Side-chain swaps in a nanobody against a DUF488 protein

The target was a DUF488 domain-containing protein from Alcaligenaceae: MTDVRIKRVYEEPTHTDGFRVLVDRLWPRGVRKEDLPHDLWCKALAPSPDLRRWFGHKADHWDKFRDAYQHELNATDKQQAMQDLAKQAANAGYRRITLLYAARDPKLNHAVILATVLRHHVLAD

The starting nanobody, numbered sequentially along its chain, was: QLQLVESGGGLVQAGGSMRLSCAASRNIRLYNVGWHRQAPGKQRELVAKIYFKTPIYADSVKGRFTISRDNTKNTVYLQMNSLKVEDTAVYYCAATRFTSFDQYWGQGTQVTVSS

All structures and binding outcomes here were computed by a model rather than measured.

The first trial was N32T in CDR1, and with it, predicted binding weakened sharply against the starting design, the initial reference. The binder's Asn32 had hydrogen-bonded to the backbone of target His38, whereas the variant could not be placed reliably on the target. Threonine is shorter and branches near the main chain, so its hydroxyl may not have reached that partner.

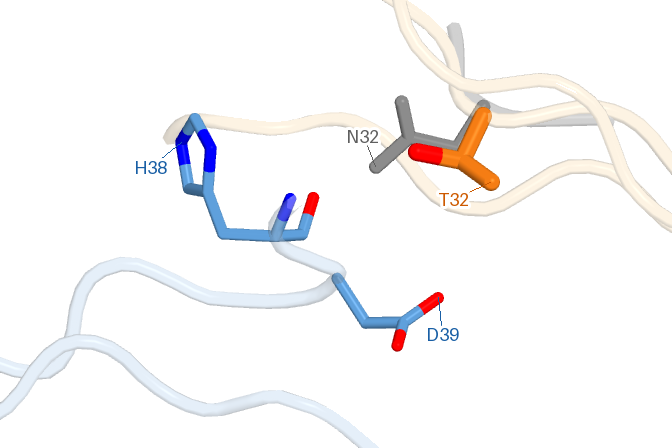
N32T is overlaid on the reference pose, with the old side chain gray, the new one orange and target His38 and Asp39 blue. Throughout, dashed lines are the polar contacts of just the one model drawn; only those that persist from model to model count as bonds in the text.

Swapping in F98W in CDR3 left the reference the far better predicted binder. The binder's Phe98 had rested against target His38 and Leu40 and shared a backbone hydrogen bond with target Trp41. Tryptophan gave no dependable complex, perhaps because its larger ring system did not fit where the two backbones approached.

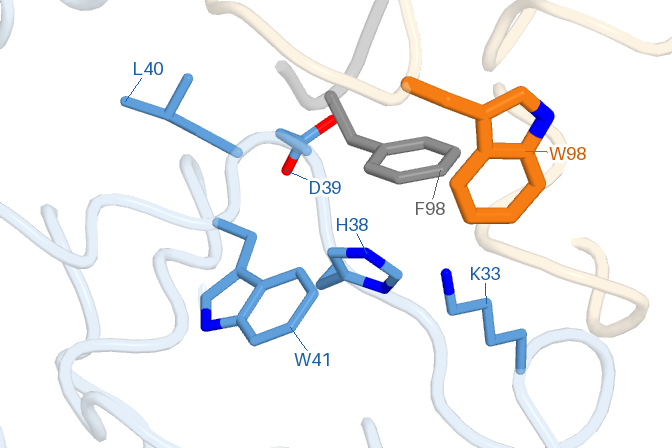
F98W is overlaid on the reference pose beside target His38, Leu40 and Trp41.

Q103T in the binder's CDR3 was expected to leave affinity roughly intact, and it was not kept. Gln103 had leaned on target Gln88 and hydrogen-bonded to its backbone, while threonine sat against target Asn91 and Ala92. Nearby, binder Trp105 gained a hydrogen bond to the target backbone and binder His36 lost one, so the changes may have cancelled out.

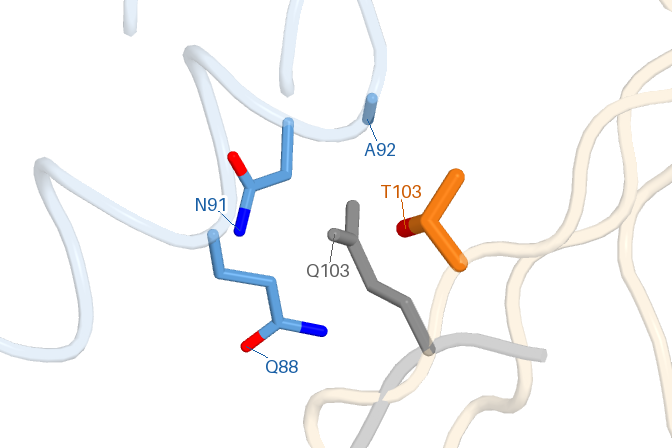
Q103T is shown with target Gln88, Asn91 and Ala92.

According to the structural model, N32Q greatly decreased binding. Glutamine retained the amide that had bonded to the backbone of target His38, yet no trustworthy pose emerged. Its extra methylene probably carried that amide out of position.

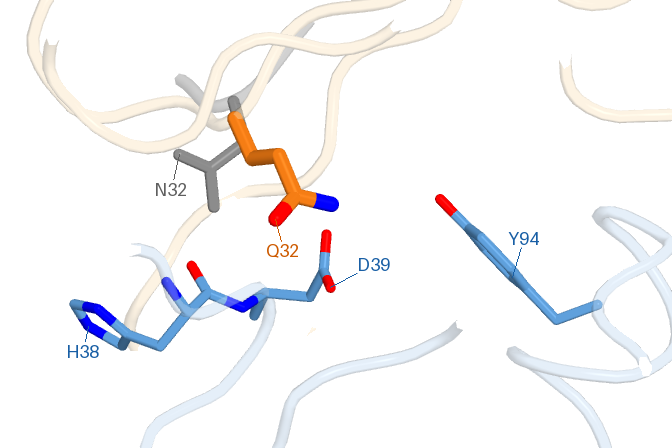
N32Q is superimposed on the reference near target His38, Asp39 and Tyr94.

For Q103V, the model expected binding to rise, and this variant became the reference. Valine gave up glutamine's hydrogen bond but nestled against target Gln88, Asn91 and Ala92 together. Binder Ser100 and Phe101 gained backbone hydrogen bonds to target Gln88, although binder His36 lost its hold on target Ala92. Valine has a methyl where threonine has a hydroxyl, which suggested that this stretch of target helix preferred a compact, nonpolar neighbor.

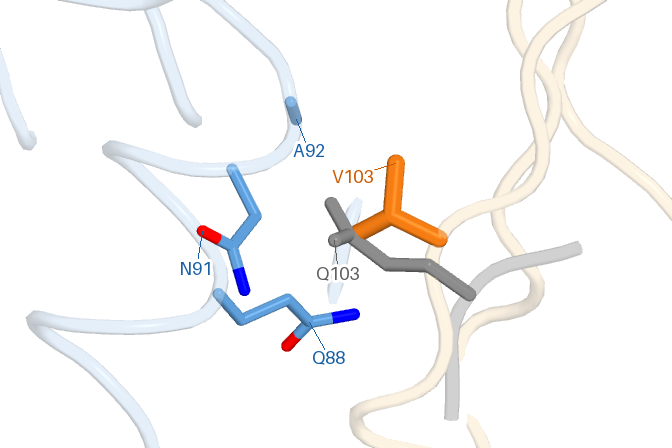
Q103V appears beside target Gln88, Asn91 and Ala92.

Variant N32Y behaved in the model as a badly compromised binder relative to the new reference. It replaced the small amide facing target His38 with a bulky ring, and no convincing complex resulted. Crowding against the target loop was a likely cause.

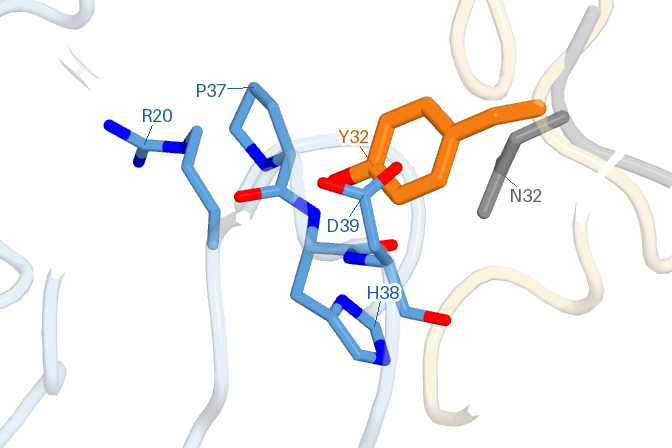
N32Y is laid over the reference pose near target Arg20, Pro37, His38 and Asp39.

With K49D in CDR2, predicted binding dropped steeply. The binder's Lys49 had formed a salt bridge with target Asp39 and both touched and hydrogen-bonded to target Tyr94. The variant had no reliable placement, plausibly because a short, negative side chain now faced a like charge.

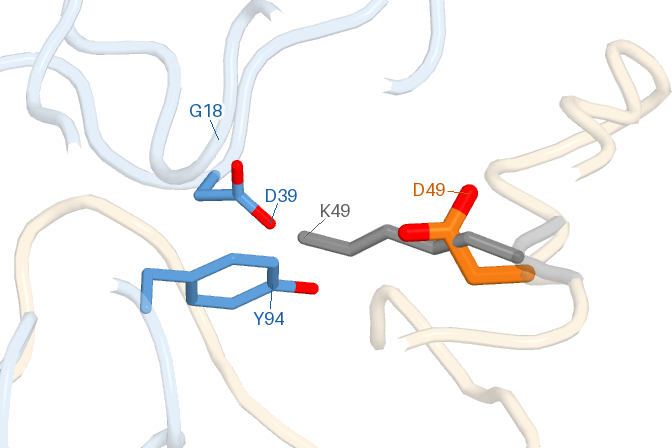
K49D is overlaid on the reference pose with target Gly18, Asp39 and Tyr94.

When Y51D was tried in CDR2, the reference remained much the better binder in the prediction. Tyr51 of the binder had covered target Pro37, His38 and Asp39, with a hydrogen bond to the last. The model could not settle on a pose with aspartate, which presumably sacrificed that broad surface while bringing another acid close to target Asp39.

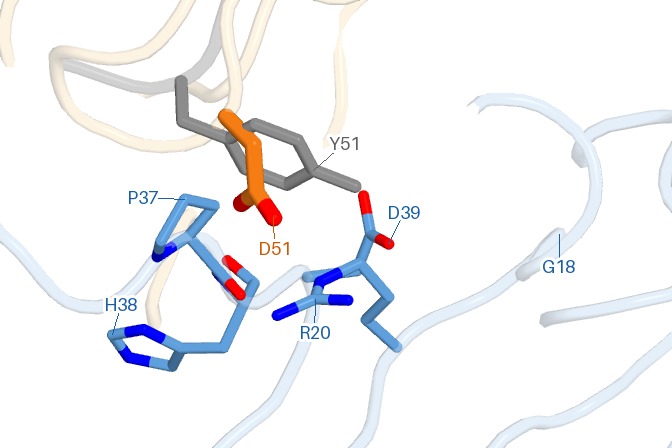
Y51D is superimposed on the reference beside target Pro37, His38 and Asp39.

S100R in the binder's CDR3 was expected to leave affinity about where it was, so serine stayed. The backbone hydrogen bond to target Gln88 gave way to a glancing contact. Elsewhere, binder Lys53 gained a salt bridge to target Asp35, while losses included the backbone bond to target Trp41. Arginine itself seemed to find little to engage.

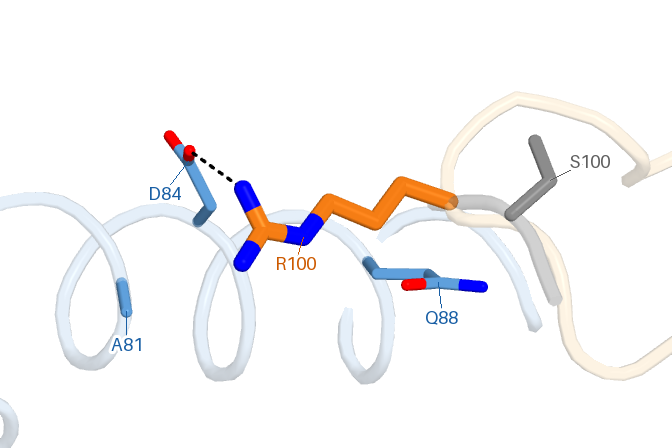
S100R is shown with target Ala81, Asp84 and Gln88.

According to the model, F101L in CDR3 left binding essentially unaffected, and the reference stood. Phenylalanine had contacted target Leu40, Asp84, Leu85 and Gln88, whereas leucine reached only Asp84 and Gln88 and lost the backbone hydrogen bond to the latter. A smaller hydrophobic group apparently sufficed, possibly helped by the salt bridge that again appeared between binder Lys53 and target Asp35.

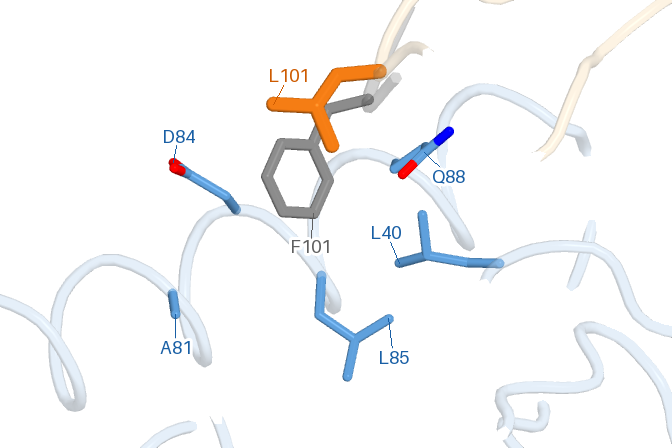
F101L appears among target Leu40, Asp84, Leu85 and Gln88.

For N32D, the model expected binding to fall a long way, and it offered no dependable pose. Aspartate is nearly the shape of asparagine, so size was an unlikely explanation. More probably, it could not donate a hydrogen bond to the backbone of target His38, and its charge was unwelcome beside target Asp39.

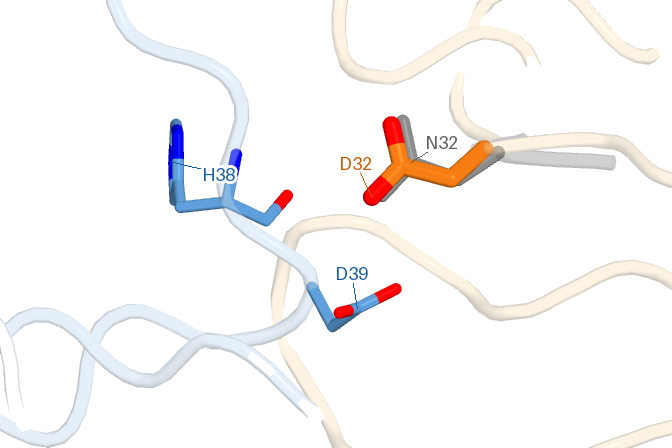
N32D is laid over the reference pose next to target His38 and Asp39.

Variant K53L, in CDR2, was modelled as a far poorer binder. In the reference, binder Lys53 simply lay against target Glu34, and that modest contact did not explain why the variant could not be placed. Losing a positive charge near the acidic target pair Glu34 and Asp35 may have mattered.

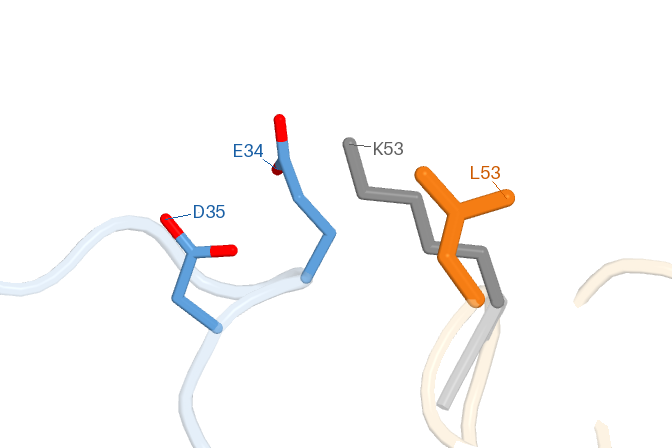
K53L is overlaid on the reference pose near target Glu34 and Asp35.

With F101Q, computed binding weakened greatly. The ring that had lain against target Leu40 and Leu85 became a polar amide, and the complex was no longer predicted with confidence. Since leucine had been tolerated here, hydrophobic character looked more important than aromaticity.

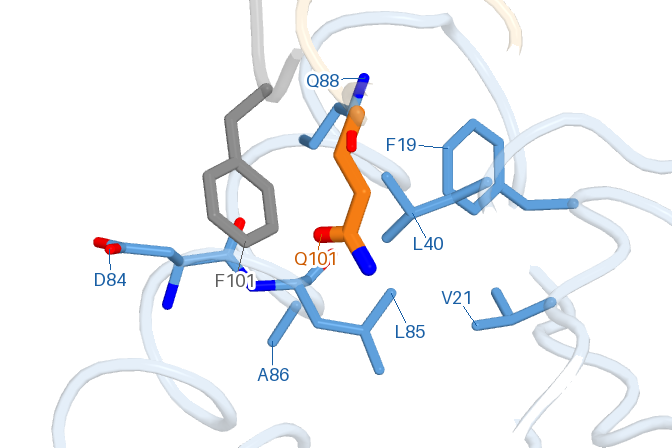
F101Q is superimposed on the reference among target Leu40, Asp84, Leu85 and Gln88.

Making the D102Y swap in CDR3 left the reference far ahead in predicted binding. The binder's Asp102 had only grazed target Gln88, yet the variant had no credible pose. The contacts did not account for this, though an effect on the loop's shape was possible.

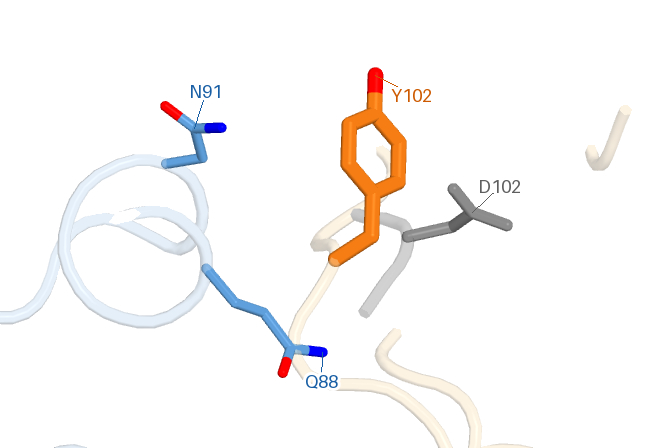
D102Y is laid over the reference pose beside target Gln88 and Asn91.

T96I in the binder's CDR3 was expected to leave affinity much the same, and it was not carried forward. Threonine had just brushed target Asp39, Gln88 and Ala92, while isoleucine pressed against target Phe19 and Ala92. However, binder Phe98 lost its packing against target His38 and Leu40, which may have offset the gain.

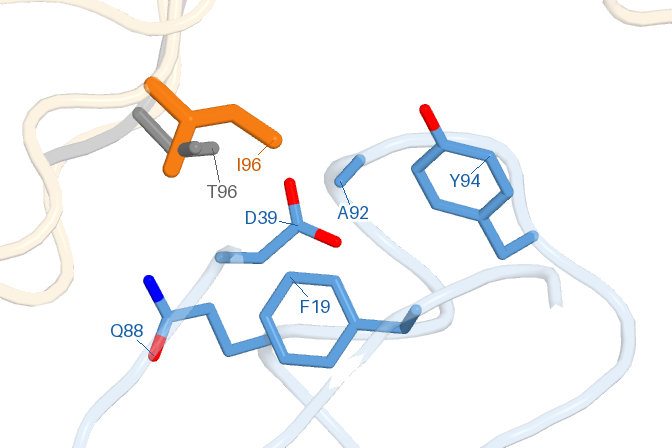
T96I is shown with target Phe19, Asp39, Gln88 and Ala92.

According to the structural model, F98P greatly increased binding, and it joined Q103V in the reference. Like phenylalanine, proline lay against target His38 and Leu40 and kept the backbone hydrogen bond with target Trp41, so the contacts alone did not explain the gain. Proline restricts the main chain and may have held CDR3 in a suitable shape. Its small size was also consistent with a tight spot that tryptophan had overfilled.

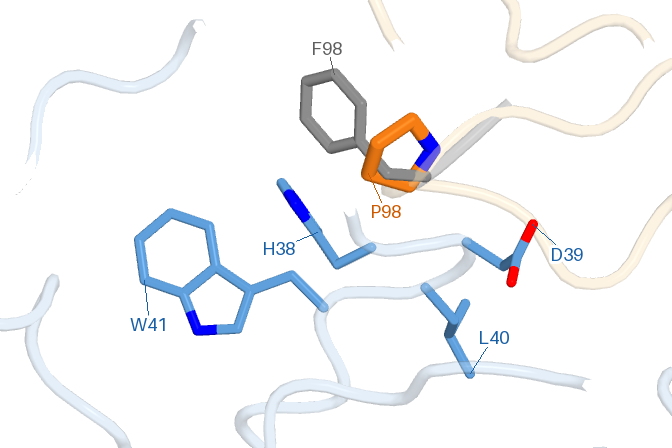
F98P appears beside target His38, Asp39, Leu40 and Trp41.

For F52R in CDR2, the model expected binding to rise, and the swap was kept. Arginine rested against target Glu34 as phenylalanine had, without a salt bridge, though its charge plausibly suited that acidic loop. Binder Lys49 gained a hydrogen bond to the backbone of target Gly18 and packing against target Tyr94, while binder Tyr51 lost contact with target Arg20 and Asp39. Part of the benefit may therefore have been indirect.

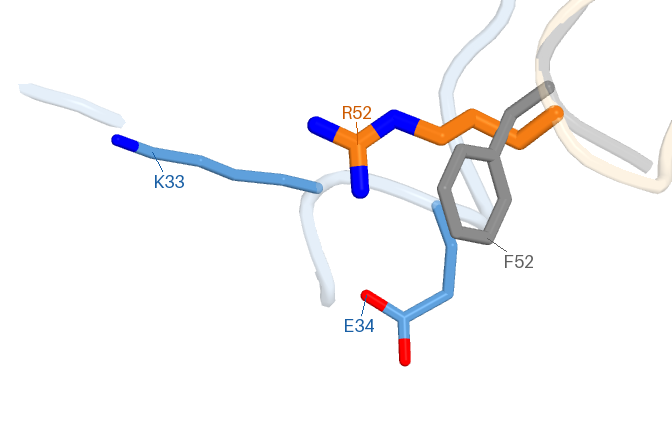
F52R is shown with target Lys33 and Glu34.

The best design overall carried F52R, F98P and Q103V, and was predicted to bind far better than the start: QLQLVESGGGLVQAGGSMRLSCAASRNIRLYNVGWHRQAPGKQRELVAKIYRKTPIYADSVKGRFTISRDNTKNTVYLQMNSLKVEDTAVYYCAATRPTSFDVYWGQGTQVTVSS

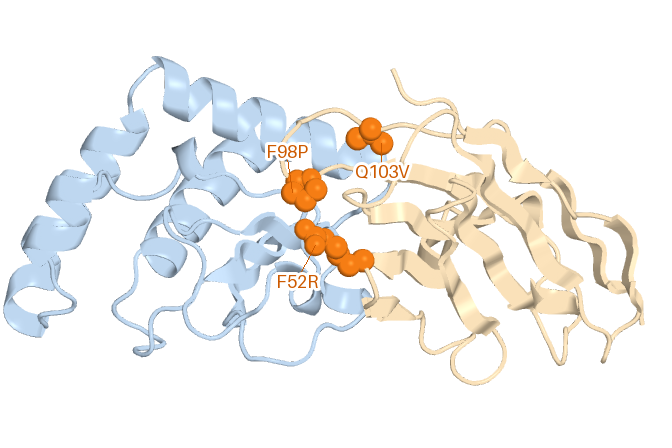
The whole final complex is shown with the target pale blue, the binder pale orange and the side chains changed by F52R, F98P and Q103V as orange spheres.

Taken together, the predictions favored a close fit to the target from Pro37 to Trp41. On the binder, that meant Asn32 to bond to the target backbone, Lys49 to pair with target Asp39, the Tyr51 ring to cover target Pro37 and His38, and a compact, rigid proline at position 98. They also favored positive side chains at binder positions 52 and 53, near target Glu34 and Asp35. Along the target helix from Asp84 to Ala92, they preferred nonpolar binder residues, with phenylalanine or leucine at 101 and valine at 103.

Binder positions 96 and 100 each tolerated the one swap tried, without benefit. The predictions argued against every tested replacement of binder Asn32, aspartate at 49 or 51, leucine at 53, glutamine at 101, and the bulky rings of tryptophan at 98 or tyrosine at 102.